Engineer: The target is a YlxR domain-containing protein, and the site is crowded with arginines. Each offers a positive charge, hydrogen-bond donors and a hydrocarbon stem, so a binder can meet it with quite different side chains. Which belong where?

The target sequence is: MSGRTRVRACPQRTCVGCRKRSDKPDLLRVVQSGGHCVPDLRGTLPGRGAYVHPTSFCLDQAVRRRAFNRAFRGPGPFDVTEVRRQLEQIDHAEP

The starting minibinder, 64 residues long, is: PIDFKEIDRFFYEYVKENPDIDDEDDINAIVDMYAEKTGRDSIAELEIFFKRFKELWEEYKKQQ

Here is the predicted structure of the unmutated complex.
């Protein structure tokens, strides 16, 4: 008995920080523009993307693993300041 | 040298666990994992992995 052929409610993506798959809306898509990692909140920005859980832990893991360098095919460094601000605002919205 | 048999095996093992691959961002995540696993992450190597994984994905979709 398999439920694998259910109608998909939401596509999944792999977090490049922790390497777990989650529903696409639970992840932040990140693209590159001009040597910067840019948060793609709507998923509409062109180019190659990498998905990351919107937590400092998964972002830090992705940076440590050089995941954005590999995703964007570049030596980097790719500036994550904008993404980190986005994630930190999400984290700090808890308080 | 790049081991295409290992690349293919890695892809099919990944797809067995994650059959819902549906775009190039998923392929890119597989490239990321394989490159880290092997320590092969020069731009040229990454493009080879991406091209091969995309070819395998297209072939996999035909078998579905």
């Amino acid at each position: 008995m398999s439920g694998r052929t259910r109608v998909r409610a939401c596509p999944q993506r792999t977090c490049v920080g922790c390497r777990k798959r989650s529903d696409k809306p639970d992840l932040l898509r990140v693209v590159q523009s001009g040597g910067h990692c840019v948060p793609d909140l709507r998923g509409t920005l062109p180019g190659r993307g990498a998905y990351v859980h919107p937590t400092s832990f998964c972002l830090d893991q992705a940076v440590r693993r050089r995941a954005f360098n590999r995703a964007f095919r570049g030596p980097g460094p790719f500036d994550v300041t904008e993404v980190r601000r986005q994630l930190e605002q999400i984290d700090h919205a808890e308080p | 040298p790049i081991d295409f048999k290992e690349i293919d095996r890695f892809f099919y093992e990944y797809v067995k666990e994650n059959p819902d691959i549906d775009d190039e961002d998923d392929i890119n995540a597989i490239v990321d994992m394989y490159a880290e696993k092997t320590g092969r992450d020069s731009i040229a190597e990454l493009e080879i992995f991406f091209k091969r994984f995309k070819e395998l994905w297209e072939e996999y979709k035909k078998q579905q």

Analyst: The structures and the direction of every binding change are computed predictions, with no measurement to confirm them. Each variant is built on and compared with the template, meaning the best design so far. All edits are in the binder.

Engineer: Does M33F, in helix 2, reduce affinity for the target?

Analyst: No, predicted affinity stays about the same. Methionine lies against target R19, and phenylalanine supplies the same nonpolar contact. The starting design remains the template.

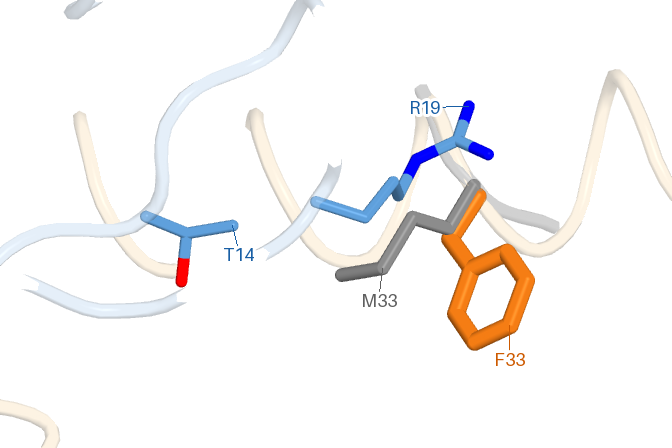
M33F is shown with the old side chain in gray, the new one in orange, and target T14 and R19 in blue. These views use one predicted model apiece and draw its polar contacts as dashes; the description keeps to bonds found in a majority of the models.

Engineer: What is your best estimate for N18S in a loop, with E47H and F50L in helix 3?

Analyst: They weaken binding greatly, by this estimate. Position 18 leaves target R21, position 47 loses its salt bridges to target R48 and R73, and position 50 also leaves R73. The binder shifts, losing hydrogen bonds to the backbone of target G49 and A71. No single edit can be blamed.

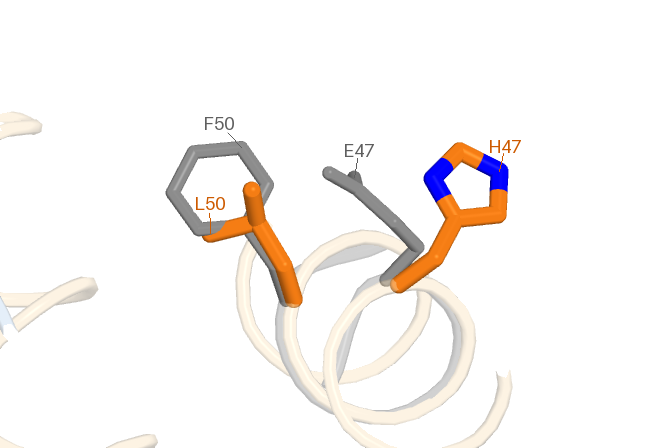
E47H and F50L are shown with the old binder laid onto the new pose and no target residue close enough to draw.

Engineer: How would D26Q and N28W in helix 2, with D41W in the following loop, change engagement?

Analyst: They sharply weaken predicted engagement. In the template, D26 pairs with target R13 and R21, D41 with target R66 and R70, and N28 hydrogen-bonds to target A71 and R73. The variant cannot be placed reliably, so lost charge and excess bulk are only plausible causes.

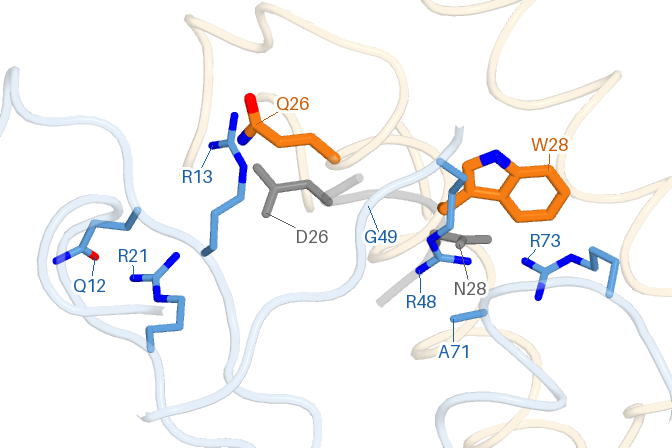
N28W and D26Q appear with target R13, R21, R48, A71 and R73.

Engineer: Are D25Y, N28L, D32Y and M33Q, all in helix 2, harmful or helpful?

Analyst: Very harmful, the prediction says. They remove the acid at 25 that pairs with target R29 and the acid at 32 that pairs with target R19 and R70, along with the amide of N28 and the nonpolar chain of M33. The new pose is too uncertain to show what replaces those contacts.

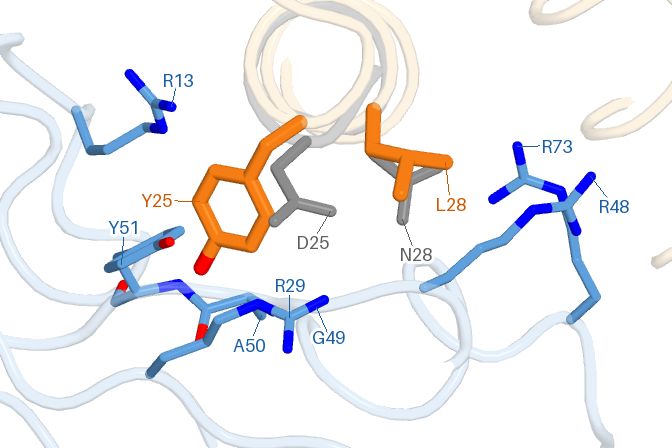
D25Y and N28L are laid onto the earlier pose, near target R29, G49, Y51 and R73.

Engineer: Does D22E, in the loop before helix 2, reduce affinity?

Analyst: No, it raises predicted affinity. Glutamate keeps the salt bridge to target R13 and also rests against target P11. Its extra methylene probably supplies the reach without sacrificing charge. This variant becomes the template.

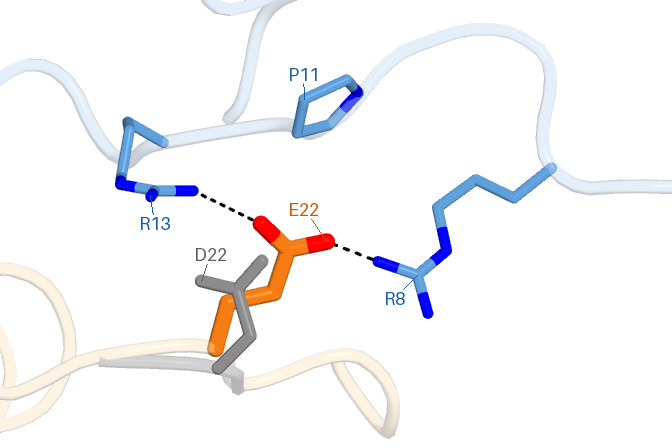
D22E is shown beside target R8, P11 and R13.

Engineer: Would you expect D32V, M33F and K37D in helix 2, plus the loop edit R40T, to strengthen, weaken or preserve binding?

Analyst: Strengthen it, by this estimate. Position 32 gives up salt bridges to target R19 and R70, while valine nestles against target A67, R70 and A71. F33 now spans target T14, V16 and R19, with a backbone hydrogen bond to R19. Where K37 and R40 have no lasting contact, D37 pairs with target R19 and T40 makes a backbone hydrogen bond to target R70. Binder A35 also meets R70, although E36 loses its bridge there.

Removing positive charges near arginines and covering a nonpolar patch may both help. M33F alone is neutral, so the credit belongs to the combination. All four edits enter the template.

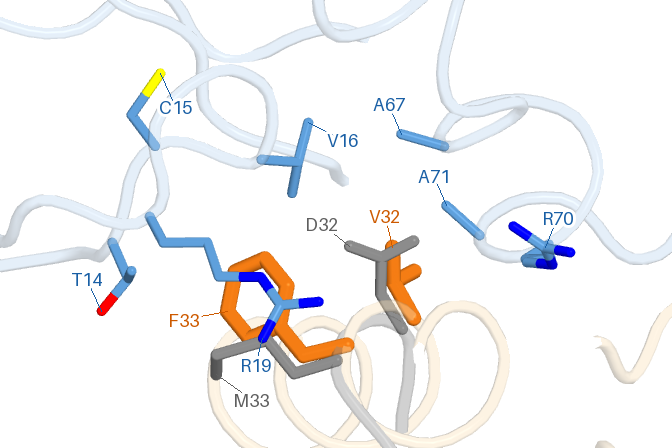
D32V and M33F appear with target T14, V16, R19, A67, R70 and A71.

Engineer: How would V31A and D37K in helix 2, with I43L in helix 3, change engagement?

Analyst: They weaken modelled engagement. Lysine at 37 loses the bridge to target R19 and may repel it. Position 31 loses a marginal contact with target R73, and binder A35 leaves target R70. Leucine at 43 still meets R73, as isoleucine does.

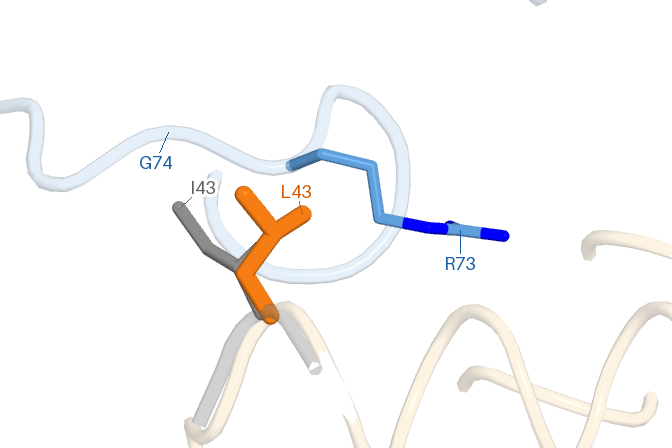
I43L is shown beside target R73 and G74.

Engineer: Are F33W, D37L and D41N harmful or helpful to the complex?

Analyst: Harmful, as computed. Tryptophan keeps target R19 but loses T14 and V16, suggesting that the larger ring fits less well. L37 cannot form a salt bridge, and N41 offers just a hydrogen bond to target R70 where aspartate pairs with both R66 and R70.

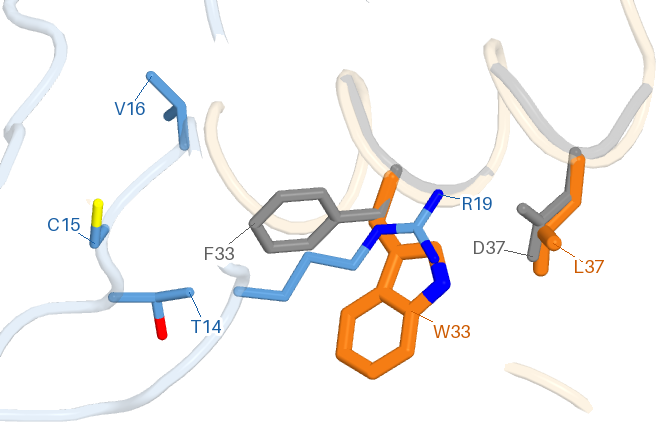
F33W and D37L appear with target T14, C15, V16 and R19.

Engineer: Do V32D, T40L and D41Y reduce affinity?

Analyst: Yes, predicted affinity falls steeply. D32 regains a salt bridge to target R70 but lacks valine's contact with target A71. L40 and Y41 both disengage, and A35 leaves R70. The restored bridge apparently cannot compensate for these losses.

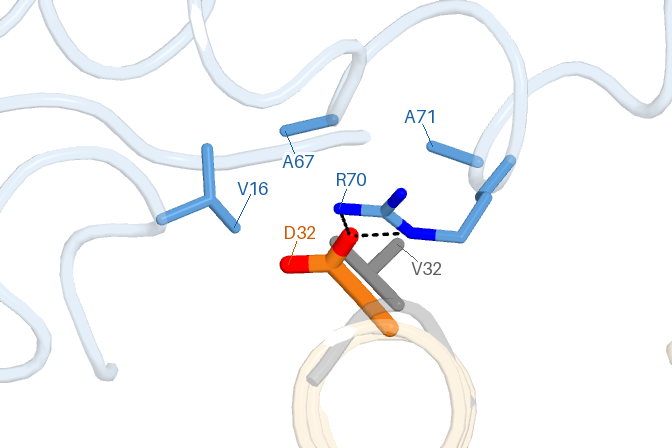
V32D is shown among target V16, A67, R70 and A71.

Engineer: What is your estimate for E47D, W57F and Q63A, all in helix 3?

Analyst: They strengthen predicted binding. The shorter acid at 47 keeps its bridge to target R73 but loses R48, while positions 57 and 63 stay off the interface. Binder I43 and F50 pick up packing against target G74 and R73 respectively, N28 switches its hydrogen bond from the backbone of target A71 to G49, and D26 loses its bridge to target R13. These mixed changes do not clearly explain the gain. All three edits join the template.

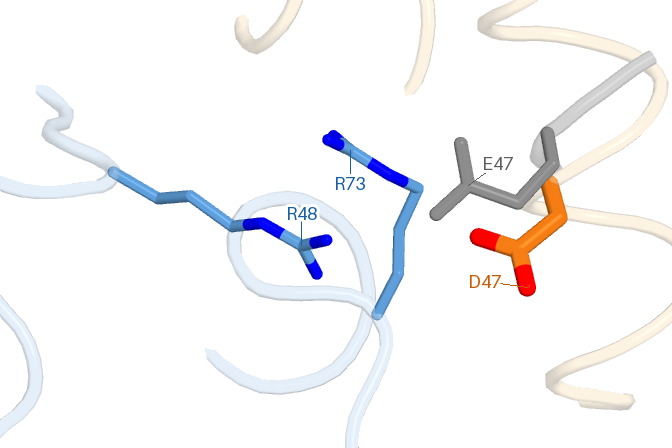
E47D is shown with target R48 and R73.

Engineer: How would the loop edits N18E and I21N, with A29N and E36Y in helix 2, change engagement?

Analyst: They are predicted to weaken it greatly. Tyrosine removes the charge that links E36 to target R19 and R65. In the template, N18 touches target R21, I21 grazes it, and A29 skims target T14 and V16, where a larger polar group may fit poorly. With no dependable pose, the new contacts are unknown.

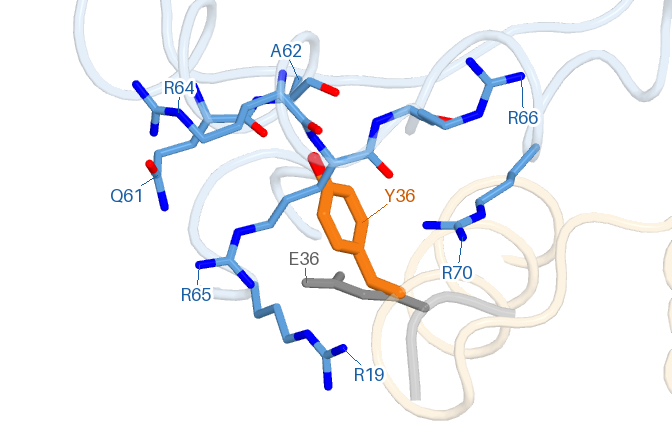
E36Y is laid onto the earlier pose, near target R19, R65, R66 and R70.

Engineer: Are N18R, N28I, D41L and F50L harmful or helpful?

Analyst: Very harmful, by prediction. I28 touches target R48 and A71 but cannot hydrogen-bond to G49 or R73 as asparagine does. L41 meets target R66 and R70 without pairing their charges, and L50 only brushes target R48 and R73. Although R18 gains hydrogen bonds to target T14 and R19, packing seems a poor substitute for the polar contacts lost.

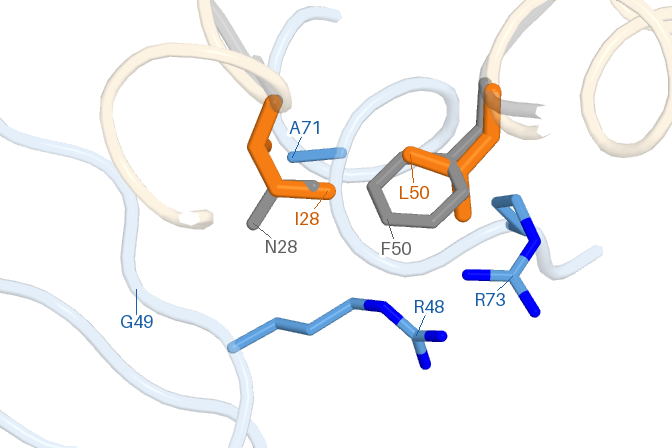
N28I and F50L appear with target R48, G49, A71 and R73.

Engineer: Does A35G, in helix 2, reduce affinity?

Analyst: No, computed affinity is roughly unchanged. Removing the methyl leaves only a faint contact with target R70, while binder D26 regains its bridge to target R13. The methyl looks dispensable, but the template keeps alanine.

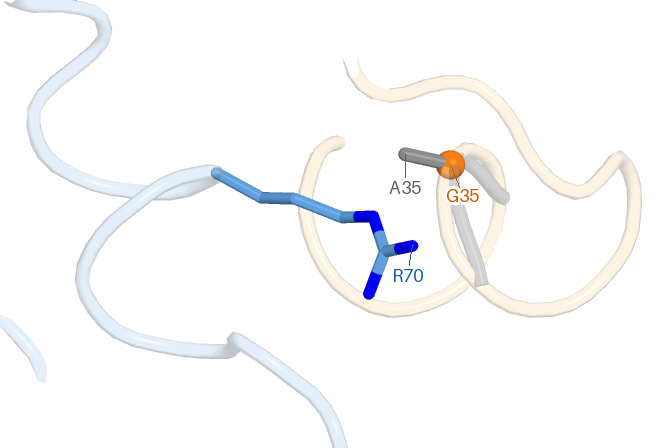
A35G is shown beside target R70.

Engineer: Would E6R, in helix 1, strengthen, weaken or preserve binding?

Analyst: Weaken it greatly, by this estimate. Neither side chain holds on to the target, so direct contacts give no explanation. Elsewhere, Y14 loses its hydrogen bond to target T14, and N18 and E36 lose packing against target R21 and R65, though V31 gains target R73. A less negative binder may be less attracted to this positive site.

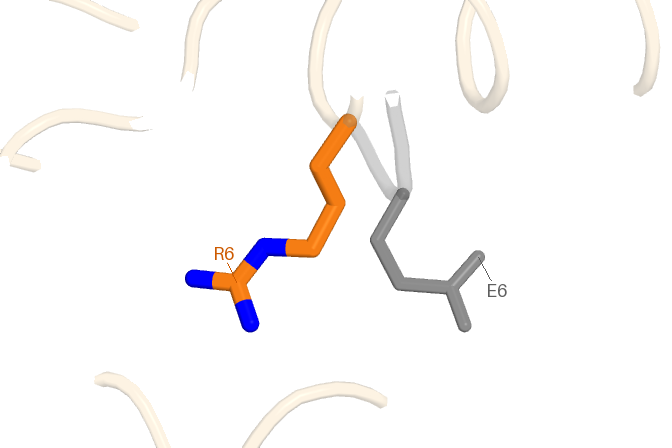
E6R is shown with no target residue near enough to draw.

Engineer: How would V32I, E36D and T40R change engagement?

Analyst: They weaken modelled engagement substantially. I32 keeps valine's partners, and D36 keeps its bridges while adding target R70. However, R40 loses the backbone hydrogen bond to R70, and N28 trades its bond to target R73 for one to A71. A positive charge near target arginines is a plausible liability, but the contacts hardly explain so large a drop.

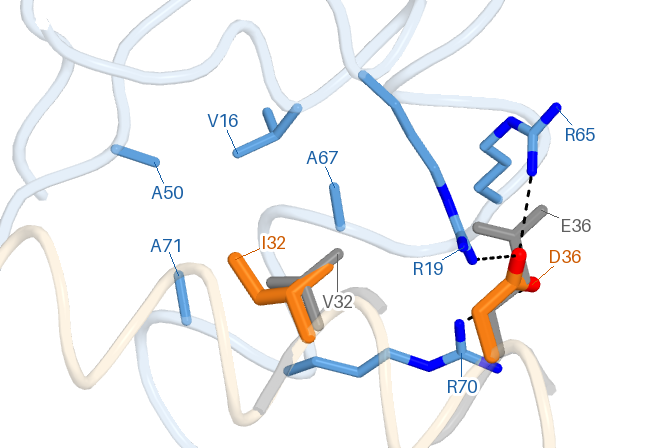
V32I and E36D appear with target V16, R19, R65, A67, R70 and A71.

Engineer: Is E6R combined with Y14M and A35G harmful or helpful?

Analyst: Harmful, as predicted. Methionine in helix 1 loses tyrosine's hydrogen bond to target T14, and G35 scarcely reaches target R70. Binder D20 and D26 lose their bridges to target R21, although E17 gains a backbone hydrogen bond there and D26 pairs with target R13. Since E6R alone fares worse still, this does not establish a cost for Y14M.

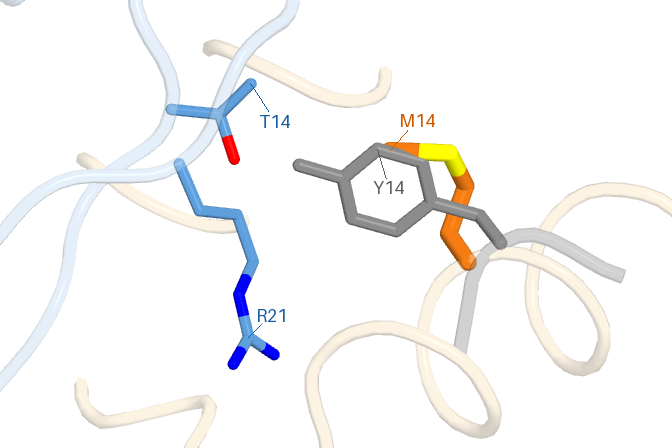
Y14M is shown with target T14 and R21.

Engineer: Do D23Y, V32F and F50D reduce affinity?

Analyst: Yes, the expected reduction is large. Loop position 23 loses its bridge to target R13. F32 keeps target V16, A67 and R70 but loses A71, and nearby A35 leaves R70, perhaps because the ring is too bulky. D50 adds bridges to target R48 and R73 without rescuing the variant.

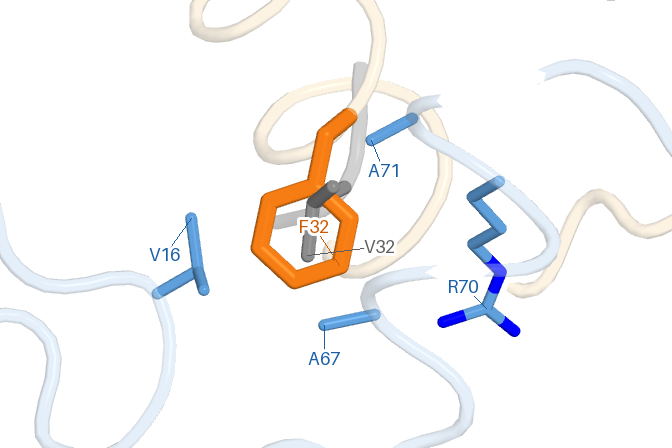
V32F is shown among target V16, A67, R70 and A71.

Engineer: What is your best estimate for F4Y, in helix 1?

Analyst: It preserves binding, by this estimate. Neither ring has a lasting target contact, so the added hydroxyl seems to contribute little. The template keeps F4.

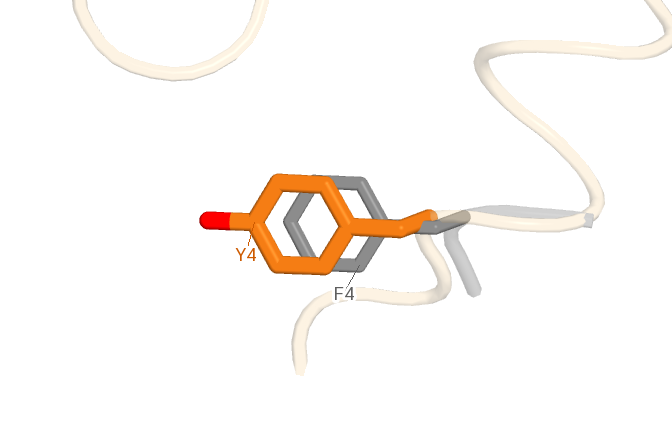
F4Y is shown with no target residue within drawing range.

Engineer: How would the loop edits D20Y and T40S, together with A35S, change engagement?

Analyst: They weaken predicted engagement. Y20 loses aspartate's bridge to target R21. S35 replaces packing against target R70 with a hydrogen bond, and S40 retains its backbone bond there. Binder E36 gains packing against R70, while D41 loses packing against target R66. The missing acid is a likely cause, though it is not isolated.

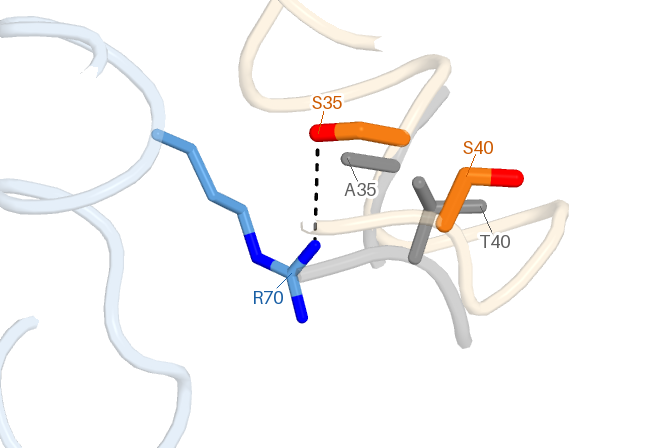
A35S and T40S appear beside target R70.

Engineer: Which design is best overall?

Analyst: The template carrying D22E, D32V, M33F, K37D, R40T, E47D, W57F and Q63A. It is predicted to bind far better than the start, with a confidently modelled interface.

Its sequence is: PIDFKEIDRFFYEYVKENPDIEDEDDINAIVVFYAEDTGTDSIAELDIFFKRFKELFEEYKKAQ

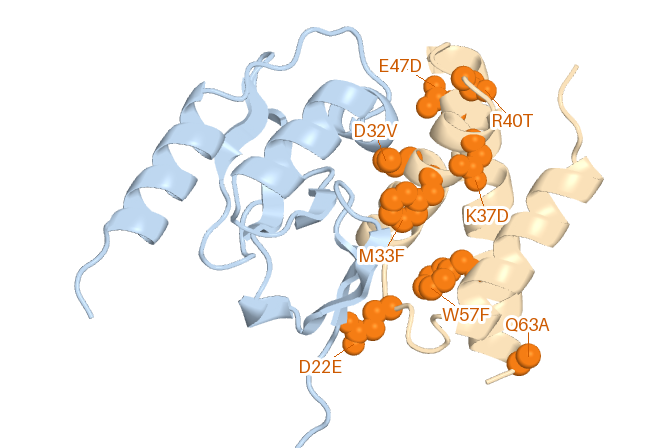
The whole final complex shows the target in pale blue, the binder in pale orange, and side chains that differ from the start as orange spheres.

Engineer: What does this target want from a binder?

Analyst: The predictions favor acids spread around a compact nonpolar center. Binder D20 and D26 pair with target R21, E22 and D23 with target R13, and D25 with target R29. Farther along, E36 pairs with target R19 and R65, D37 with target R19, D41 with target R66 and R70, and D47 with target R73.

At the center, they favor valine at 32 with phenylalanine at 33, covering target T14, V16, A67 and A71 and the adjoining arginines. Binder I43, L46 and F50 supply nonpolar surface around target R73, while Y14, the amide of N28 and the backbone at 40 provide hydrogen bonds.

They disfavor arginine at 6, even without direct contact, and combinations that put positive charge at 37 or 40, remove paired acids, make 28 hydrophobic, or place larger rings at 32 or 33. Most of those edits come in groups, so the overall pattern is better supported than any single substitution.